The target was the homeodomain-like protein of Blyttiomyces helicus.

Target sequence (residues cited without a chain label): MAIPEDTPLYDVLAPAEVQTCSALRIQPELYLHIKERVLSEVPKSRFKKVDTKKWFRIDVNKVGVLYDWFRFLGWIPSDDEWTLP

Starting antibody Fv (heavy chain HC and light chain LC, each numbered sequentially): VH: EVQLLESGGGLVQPGGSLRLSCAASGINIDEIKVIYWVRQAPGKGLEWIGSILNFLGSTTYYADSAKGRFTISRDNSKNTLYLQMNSLRAEDTAVYYCARNEYDDGVIIDLWGQGTLVTVSS VL: DIQMTQSPSSLSASVGDRVTITCQASESVRYRRLAWYQQKPGKAPKLLIYRASTLQSGVPSRFSGSGSGTDFTLTISSLQPEDFATYYCQQYQDPTSGLLTFGGGTKVEIK

Predicted complex (target, then binder):
């Protein structure tokens, strides 16, 4: 369950992100790939959970959980917080 | 109608342990997306202690002041959340609240329990 | 961690006064995810405002919030007897940047 401290990219994760990777059984590299792809889209377009599941060829349930967590963290805006032109 | 009720507070010596309970009524605790423990020392402000997220396999987060000493757990069959506090110190003396954040709209803490007093004293 | 600094720590005011309380974050609060709470002695806190300026249901319109980035304000336009309490700001953005942190509180007392 624990992610070894010498795992690639471990040092770039906040403690809560390490815990999340451990809980979802996702290596930090994959987590950061998903995070970067999802969060880079926030300024570009509005999207929903179902959209993010289409962006990756991996376990869609894990992507869905990460979407919910990013929404809770405020990294993905709620429906009334979107400010796109 | 939906309520959270803390219990288990009391007097404990430094270095001791205590388990607080947060019983939910009017809602199943497994339907609450995020539950917090927040404390308030006498005459002082509010301090977040930790969180448990239902949607992330009951993943828990802790403030630095609680890490390694406190553990949040959930028993859905008893509709109750727990805060296990170990290695207690005088500065842990506080009223302890459980509280929730409804996941929808990312709204903040909209429901607080009544609080339970923990006194850590020789 | 995001630190929240409230000022003043206390103030005295009369019924009918306009009261302004400020809250400053050590770093920008994303999407203005900042809340204001009212707490009376012996009671749990009560949510007044979320998203910096959105009034919680059932809260009187004399309460208002404003601000963005690092600087936020709670205003009571005409203080009522039931408004003598302690007020807290709180950021609620995420556990990875500063978690849930509260300001130190502002006690509003009768002059």
């Amino acid at each position: 369950m624990a992610i070894p401290e010498d795992t690639p990219l471990y040092d770039v994760l906040a403690p809560a992100e390490v815990q999340t990777c451990s809980a979802l059984r996702i290596q930090p590299e994959l987590y950061l790939h998903i995070k970067e792809r999802v969060l880079s889209e926030v300024p570009k377009s509005r999207f929903k959970k179902v959209d993010t599941k289409k962006w990756f060829r991996i376990d869609v349930n894990k992507v869905g959980v990460l979407y919910d967590w990013f929404r809770f963290l405020g990294w993905i805006p709620s429906d009334d917080e979107w400010t796109l032109p | 109608e939906v309520q959270l009720l803390e219990s288990g507070g009391g007097l404990v010596q430094p270095g001791g342990s205590l388990r607080l309970s947060c019983a939910a009524s009017g809602i199943n605790i497994d339907e609450i997306k995020v539950i917090y423990w927040v404390r308030q020392a006498p005459g002082k402000g509010l301090e977040w202690i930790g969180s448990i997220l239902n949607f992330l396999g009951s993943t828990t987060y802790y403030a630095d002041s609680a890490k390694g000493r406190f553990t949040i757990s959930r028993d859905n069959s008893k509709n109750t959340l727990y805060l296990q506090m170990n290695s207690l110190r005088a500065e842990d003396t506080a009223v302890y609240y459980c509280a929730r954040n409804e996941y929808d709209d990312g709204v903040i803490i909209d429901l607080w329990g009544q609080g339970t007093l923990v006194t850590v004293s020789s | 961690d995001i630190q929240m600094t409230q000022s003043p720590s206390s103030l005295s005011a009369s019924v009918g006064d306009r009261v302004t309380i400020t809250c400053q974050a050590s770093e920008s609060v994303r999407y203005r995810r900042l809340a204001w709470y009212q707490q009376k002695p012996g009671k749990a806190p009560k949510l007044l405002i979320y998203r910096a300026s959105t009034l919680q249901s059932g809260v009187p319109s004399r309460f208002s919030g404003s601000g963005s980035g690092t600087d936020f304000t709670l205003t009571i336009s005409s203080l009522q007897p039931e408004d003598f309490a302690t007020y807290y700001c709180q950021q609620y953005q995420d556990p990875t940047s500063g978690l849930l942190t509260f300001g130190g509180g502002t006690k509003v007392e009768i002059k």

All structures and binding changes came from a model's predictions of each interface, not from measurement.

## Step 1: HC 107 and 110, LC 33

HC Val107Ile + HC Asp110Ala + LC Arg33Phe made predicted binding stronger than in the starting design. The larger HC Ile107 reached target Leu73, while LC Phe33 stayed against Gly74 but gave up the arginine's salt bridge to Glu81. HC 110 had no lasting contact in either form. The pose also shifted, bringing HC Lys33 onto Phe72, so no single substitution could be credited. This variant became the parent sequence.

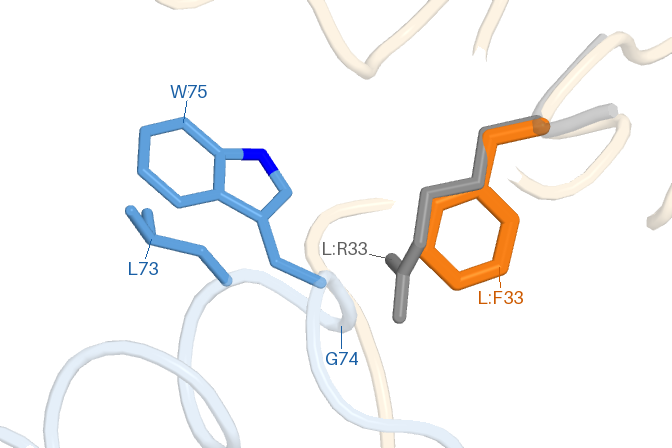
LC Arg33Phe near Leu73, Gly74 and Trp75, with the old binder overlaid on the new pose (old side chain gray, new orange, target blue). In every panel, a dashed line is a polar contact in that particular model; the discussion ignores those that don't recur across predictions.

## Step 2: HC 58, LC 30

With HC Ser58Pro + LC Arg30Leu, the antibody was predicted to bind more tightly. LC Arg30 had only grazed Leu39, and neither new residue engaged the target, so the contacts did not explain the gain. Proline may have stiffened CDR-H2 in a useful shape. Both substitutions were kept.

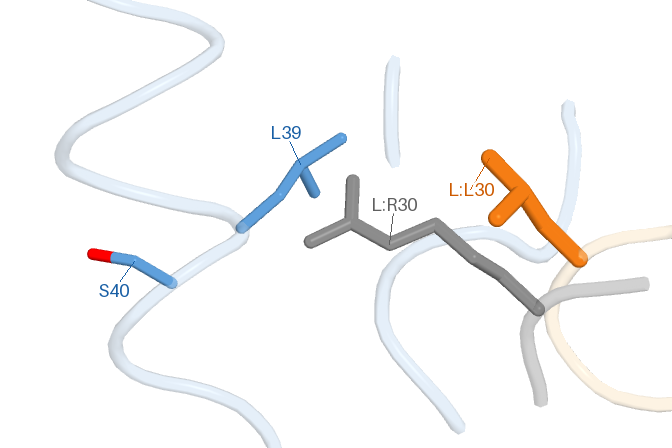
LC Arg30Leu with target Leu39 and Ser40.

## Step 3: HC 33, 104 and 105

HC Lys33Tyr + HC Asp104Arg + HC Asp105Gly greatly weakened predicted binding. HC Tyr33 still lay against Phe72 but lacked the lysine's hydrogen bond to its backbone, and reversing the charge at HC 104 removed a salt bridge to Arg71. These losses may have outweighed the relief at HC 105, where glycine replaced a repulsion from Glu81 with a backbone hydrogen bond. The parent sequence was retained.

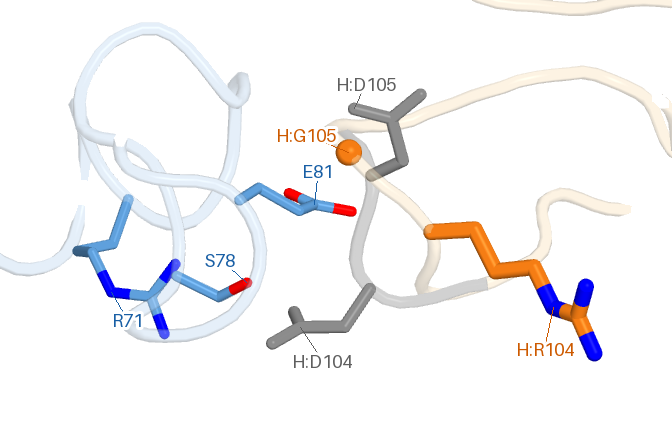
HC Asp105Gly and HC Asp104Arg beside Arg71, Ser78 and Glu81.

## Step 4: HC 53 and 104

After HC Leu53Val + HC Asp104Glu, predicted binding was essentially unchanged. The smaller valine still reached Phe72, whereas glutamate kept the negative charge but not the salt bridge to Arg71. A new backbone hydrogen bond from LC Gln93 to Trp75 may have compensated. Neither substitution was adopted.

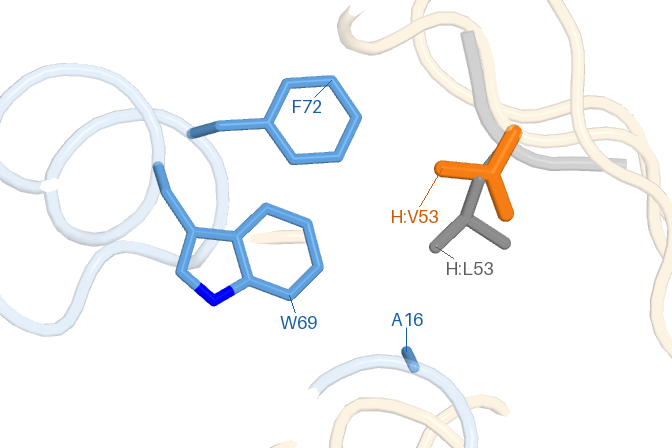
HC Leu53Val with Ala16, Trp69 and Phe72.

## Step 5: HC 107, LC 33

The reversions HC Ile107Val + LC Phe33Arg left predicted binding about level, and the parent sequence stood. Valine rested on Phe72, where isoleucine now only brushed Phe72 and Leu73. LC Arg33 traded packing against Trp75 for a hydrogen bond to the Gly74 backbone and a salt bridge to Glu81. Polar and aromatic contacts thus seemed comparably useful in this background.

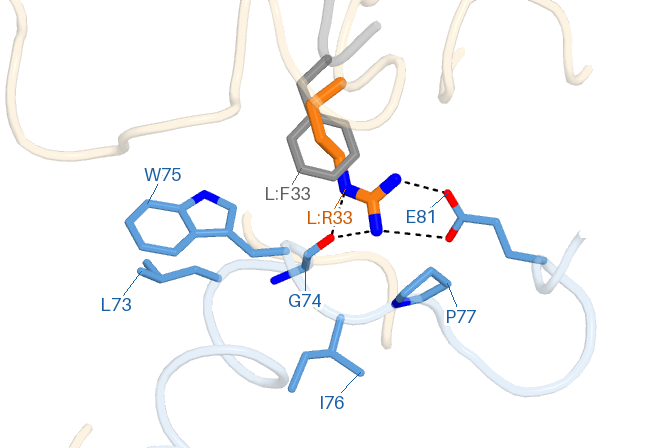
LC Phe33Arg alongside Leu73 to Pro77 and Glu81.

## Step 6: HC 34, LC 92

HC Val34Ala + LC Tyr92Gln gave stronger predicted binding. Alanine largely withdrew from Phe72, and LC 92 had no steady contact before or after. The antibody shifted, however, so that HC Leu56 met Ala23 and formed a backbone hydrogen bond to Gln19, while HC Tyr61 left Pro15 and Ala16. Smaller side chains may have let the loops settle more favorably. The pair entered the parent sequence.

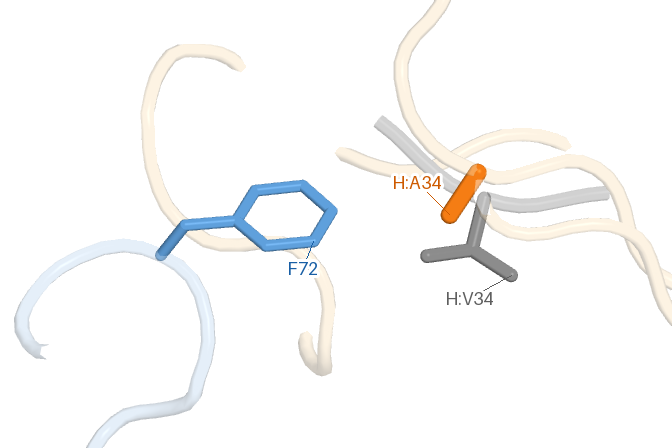
HC Val34Ala next to Phe72.

## Step 7: HC 101 and 102, LC 99

The variant HC Asn101Gly + HC Glu102Gly + LC Leu99Pro was predicted to bind more tightly. None of these positions did more than skim the target, so the effect was probably indirect, since glycine widens the range of backbone conformations and proline narrows it. Elsewhere, HC Ile107 gained packing with Leu73, LC Pro95 with Trp75 and HC Thr59 with Gln19, although LC Arg32 lost a salt bridge to Glu81. All three substitutions were carried forward.

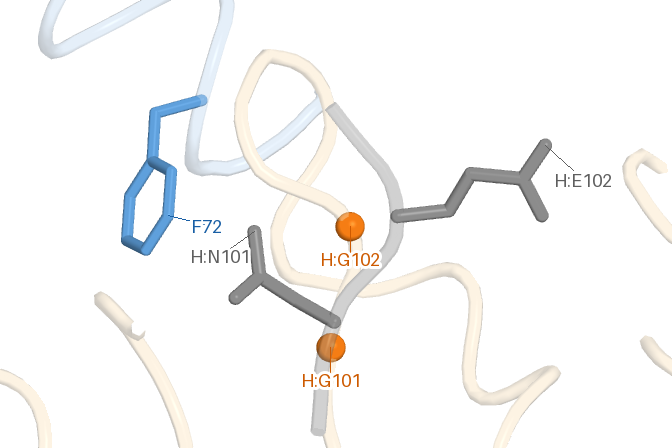
HC Asn101Gly and HC Glu102Gly near Phe72.

## Step 8: HC 34, LC 31 and 51

With HC Ala34Ile + LC Tyr31Leu + LC Arg51Ile, predicted binding was much weaker. LC Arg51 had formed salt bridges to Asp80 and Glu81 and a hydrogen bond to Ser78, and LC Tyr31 had hydrogen-bonded to Glu81. Their aliphatic replacements could supply none of these bonds, which probably left this acidic patch poorly matched. HC Ile34 restored packing against Phe72 without rescuing the variant, which was discarded.

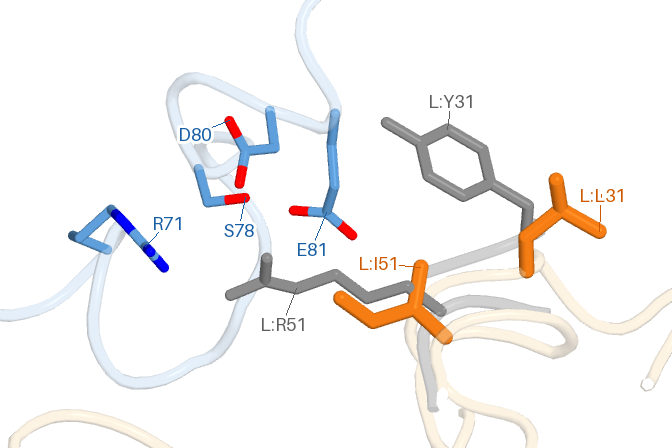
LC Arg51Ile and LC Tyr31Leu with Arg71, Ser78, Asp80 and Glu81.

## Step 9: HC 57, 105 and 107

HC Gly57Tyr + HC Asp105Glu + HC Ile107Asn sharply reduced predicted binding and was not kept. HC Asp105 had paired with Arg71, but the longer glutamate lay near the like charge of Glu81, showing how a conservative substitution can change partners. Polar HC Asn107 lost most of the hydrophobic contact with Leu73. Both effects plausibly outweighed the new packing of HC Tyr57 against Gln19 and Ala23.

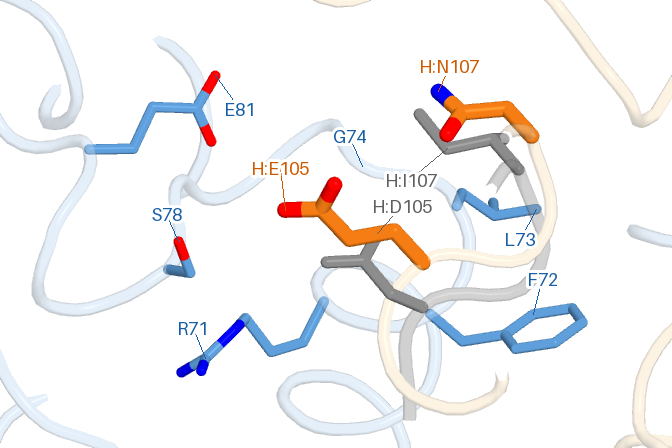
HC Asp105Glu and HC Ile107Asn near Arg71, Leu73, Gly74 and Glu81.

## Step 10: HC 106, LC 51

An antibody carrying HC Gly106Thr + LC Arg51Lys was predicted to bind far more weakly. The main-chain hydrogen bond between HC Gly106 and Phe72 disappeared, perhaps because branched threonine could not adopt the same conformation. Lysine preserved the salt bridge to Glu81 but not the bonds to Ser78 and Asp80 made by arginine, with its broader guanidinium group. The parent sequence was unchanged.

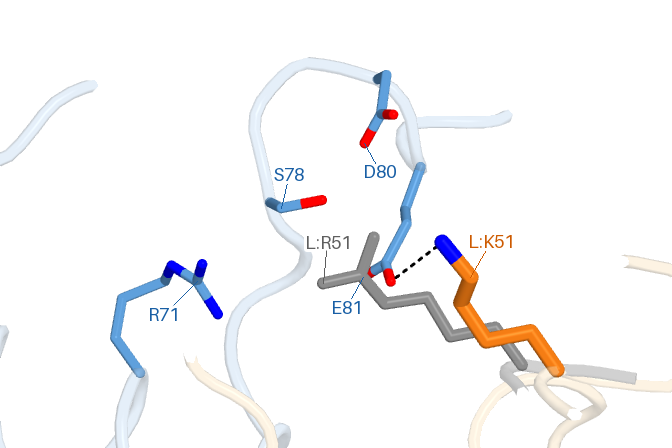
LC Arg51Lys beside Arg71, Ser78, Asp80 and Glu81.

## Step 11: HC 34, LC 33

Restoring two starting residues, HC Ala34Val + LC Phe33Arg, made predicted binding much weaker. Valine regained Phe72, but HC Phe55 lost that residue and HC Ile107 lost Leu73. LC Arg33 gave up Trp75 without the compensating Glu81 salt bridge of step 5. Together with steps 6 and 8, this suggested that bulk at HC 34 was unhelpful, although that position never changed alone. Both reversions were dropped.

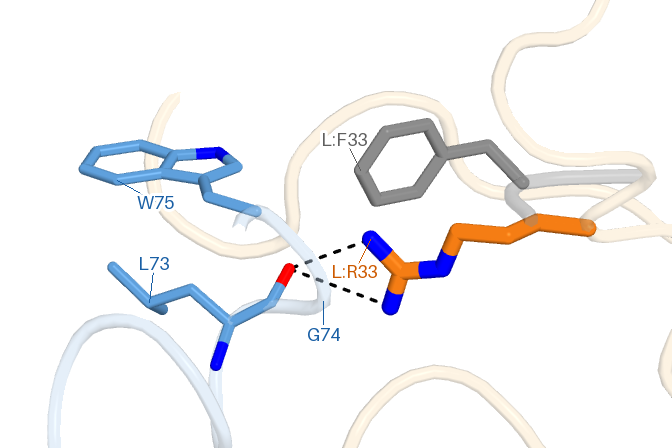
LC Phe33Arg with Leu73, Gly74 and Trp75.

## Step 12: HC 53, 56 and 57

HC Leu53Thr + HC Leu56Asn + HC Gly57Asn caused a large fall in predicted binding and was set aside. The variant could not be placed reliably on the target, so its contacts were unknown. In the parent sequence, HC Leu56 lay against Ala23, Leu24 and Val65, a nonpolar surface that asparagine would probably suit poorly.

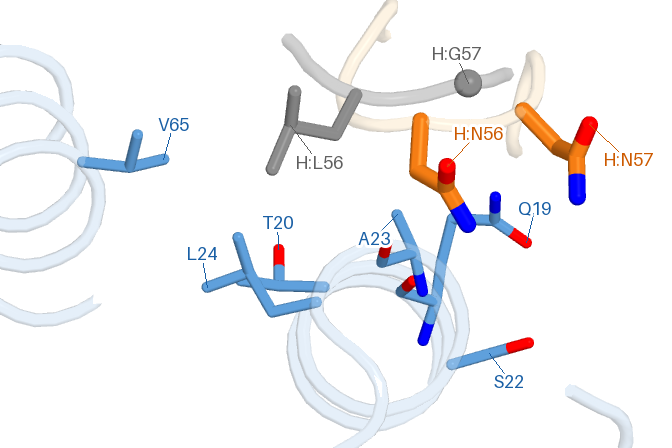
HC Leu56Asn and HC Gly57Asn, overlaid on the earlier pose, near Gln19, Ala23, Leu24 and Val65.

## Step 13: HC 59, LC 31

For HC Thr59Leu + LC Tyr31Lys, predicted binding was far weaker than for the parent sequence, which was retained. Leucine kept Ala16 but exchanged Gln19 for Pro15, and HC Leu56 lost its backbone hydrogen bond to Gln19. LC Lys31 did not replace the tyrosine's hydrogen bond to Glu81. A complementary charge apparently offered little without the right geometry.

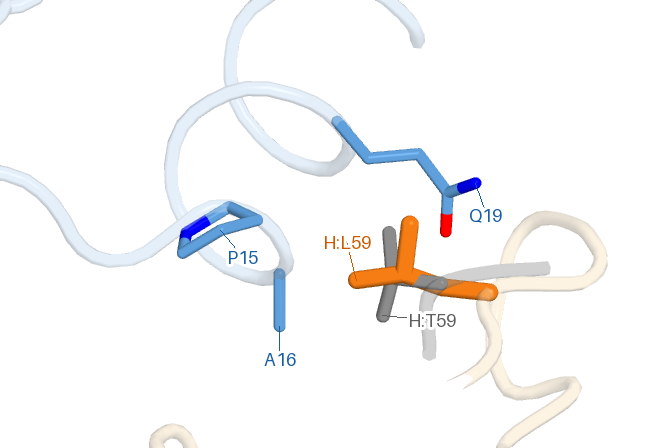
HC Thr59Leu beside Pro15, Ala16 and Gln19.

## Step 14: HC 56, LC 32

HC Leu56Met + LC Arg32Tyr led to much weaker predicted binding. Methionine reproduced the leucine's contacts, while tyrosine hydrogen-bonded to the backbone of Ser78 instead of Gly74. Nearby, the hydrogen bonds around Glu81 rearranged and LC Arg51 lost its salt bridge to Asp80. Removing a positive charge beside the acidic patch was a plausible cause, though a cost from methionine could not be excluded. Neither was kept.

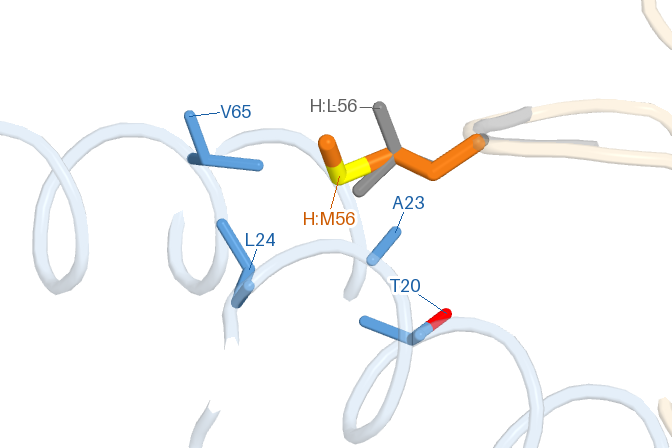
HC Leu56Met among Thr20, Ala23, Leu24 and Val65.

## Step 15: HC 105 and 106

The pair HC Asp105Pro + HC Gly106Ser weakened predicted binding severely and was rejected. Proline met Gly74 and serine hydrogen-bonded to Glu81, but the Arg71 salt bridge and the main-chain bond to Phe72 were gone, and HC Ile107 left Leu73. As in step 10, adding a side chain at HC 106 coincided with loss of the Phe72 bond, suggesting that this loop shape depended on glycine.

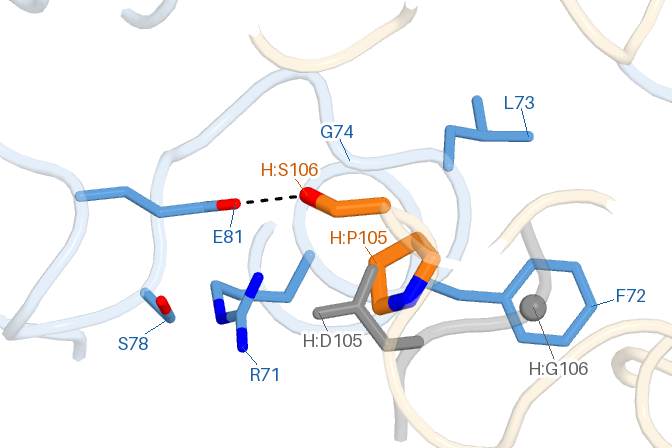
HC Asp105Pro and HC Gly106Ser with Arg71 to Gly74, Ser78 and Glu81.

## Step 16: HC 33, 103 and 107

With HC Lys33Gln + HC Tyr103Lys + HC Ile107Gly, the antibody was predicted to bind much more weakly. Glutamine maintained packing against Phe72, and HC 103 lost only a marginal contact with it. The clearer change was that HC Gly107 had no side chain to cover Leu73, while LC Pro95 parted from Trp75. Reduced hydrophobic packing probably contributed, and the parent sequence stood.

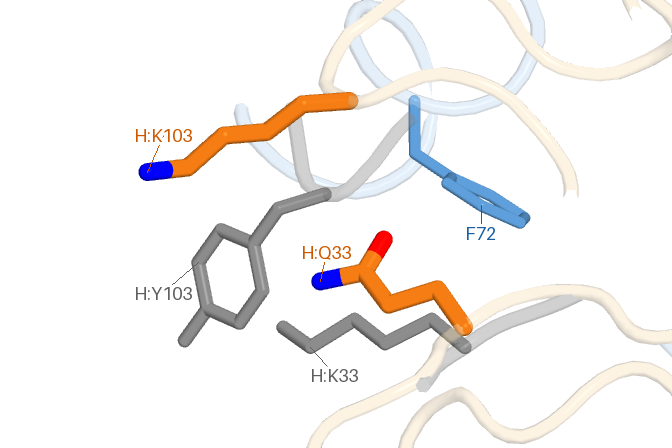
HC Lys33Gln and HC Tyr103Lys near Phe72.

## Step 17: HC 103 and 104, LC 32

HC Tyr103Lys + HC Asp104Gly + LC Arg32Trp produced far weaker predicted binding and was not adopted. The HC substitutions removed only glancing contacts with Arg71 and Phe72. Tryptophan still covered Pro77 and Glu81 but lacked the arginine's hydrogen bond to the Gly74 backbone. Hydrogen bonds from LC Tyr31 to Glu81 and LC Arg51 to Ser78 also vanished, hinting, as in step 14, that LC Arg32 supported its polar neighbors.

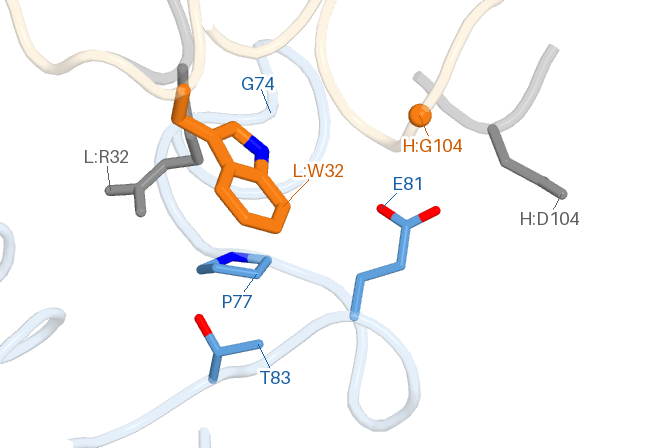
LC Arg32Trp and HC Asp104Gly near Gly74, Pro77 and Glu81, with the old binder overlaid on the new pose.

## Step 18: HC 55 and 56, LC 32

After HC Phe55Leu + HC Leu56Ile + LC Arg32Phe, predicted binding was much weaker, and the variant was discarded. No dependable pose emerged to explain the loss. In the parent sequence, HC Phe55 spanned Asp68, Trp69 and Phe72, so removing its ring and altering the branching at HC 56 may have spoiled the fit. Phenylalanine at LC 32 also lacked the arginine's charge and side-chain hydrogen bond donors.

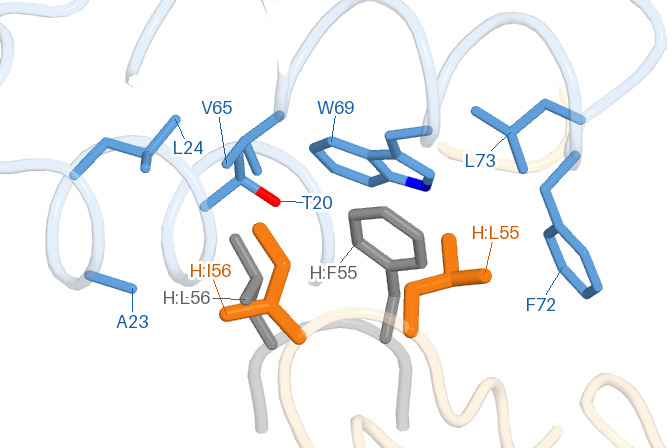
HC Leu56Ile and HC Phe55Leu with Ala23, Leu24, Val65, Trp69 and Phe72.

## The resulting design

The best design was the variant from step 7, predicted to bind far more tightly than the starting antibody and with a confidently modelled interface. It combined the substitutions of steps 1, 2, 6 and 7.

Final sequence: VH: EVQLLESGGGLVQPGGSLRLSCAASGINIDEIKAIYWVRQAPGKGLEWIGSILNFLGPTTYYADSAKGRFTISRDNSKNTLYLQMNSLRAEDTAVYYCARGGYDDGIIIALWGQGTLVTVSS VL: DIQMTQSPSSLSASVGDRVTITCQASESVLYRFLAWYQQKPGKAPKLLIYRASTLQSGVPSRFSGSGSGTDFTLTISSLQPEDFATYYCQQQQDPTSGPLTFGGGTKVEIK

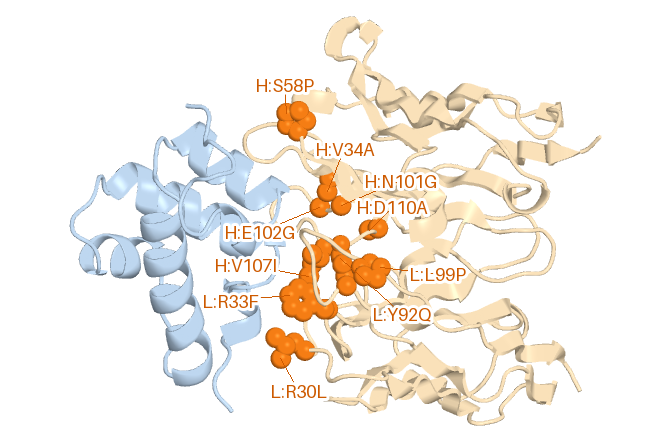
The final complex, with the target pale blue, the binder pale orange and side chains that differ from the start as orange spheres.

## What the predictions favored

Because substitutions always came in groups, preferences at single positions remained inferences. Over the target's nonpolar surface, the predictions favored an aromatic ring at HC 55 against Trp69 and Phe72, leucine at HC 56 against Ala23, Leu24 and Val65, and a branched aliphatic residue at HC 107 near Leu73. HC Lys33 added packing at Phe72, HC Thr59 at Ala16 and Gln19, and LC Phe33, LC Pro95 and LC Thr96 around Trp75.

The charged surface was best matched by aspartate at HC 105 for Arg71, arginine at LC 51 for Asp80 and Glu81, and LC Tyr31 and LC Arg32 beside Glu81. Small residues were favored near Phe72, notably alanine at HC 34 and glycine at HC 106, which bonded to its backbone.

The predictions disfavored variants that put polar residues at HC 56 or HC 107, replaced the LC arginines beside the acidic patch, or enlarged HC 34 or HC 106. Even swaps that preserved charge at HC 105 and LC 51 lost contacts, suggesting that reach and shape mattered along with chemical class.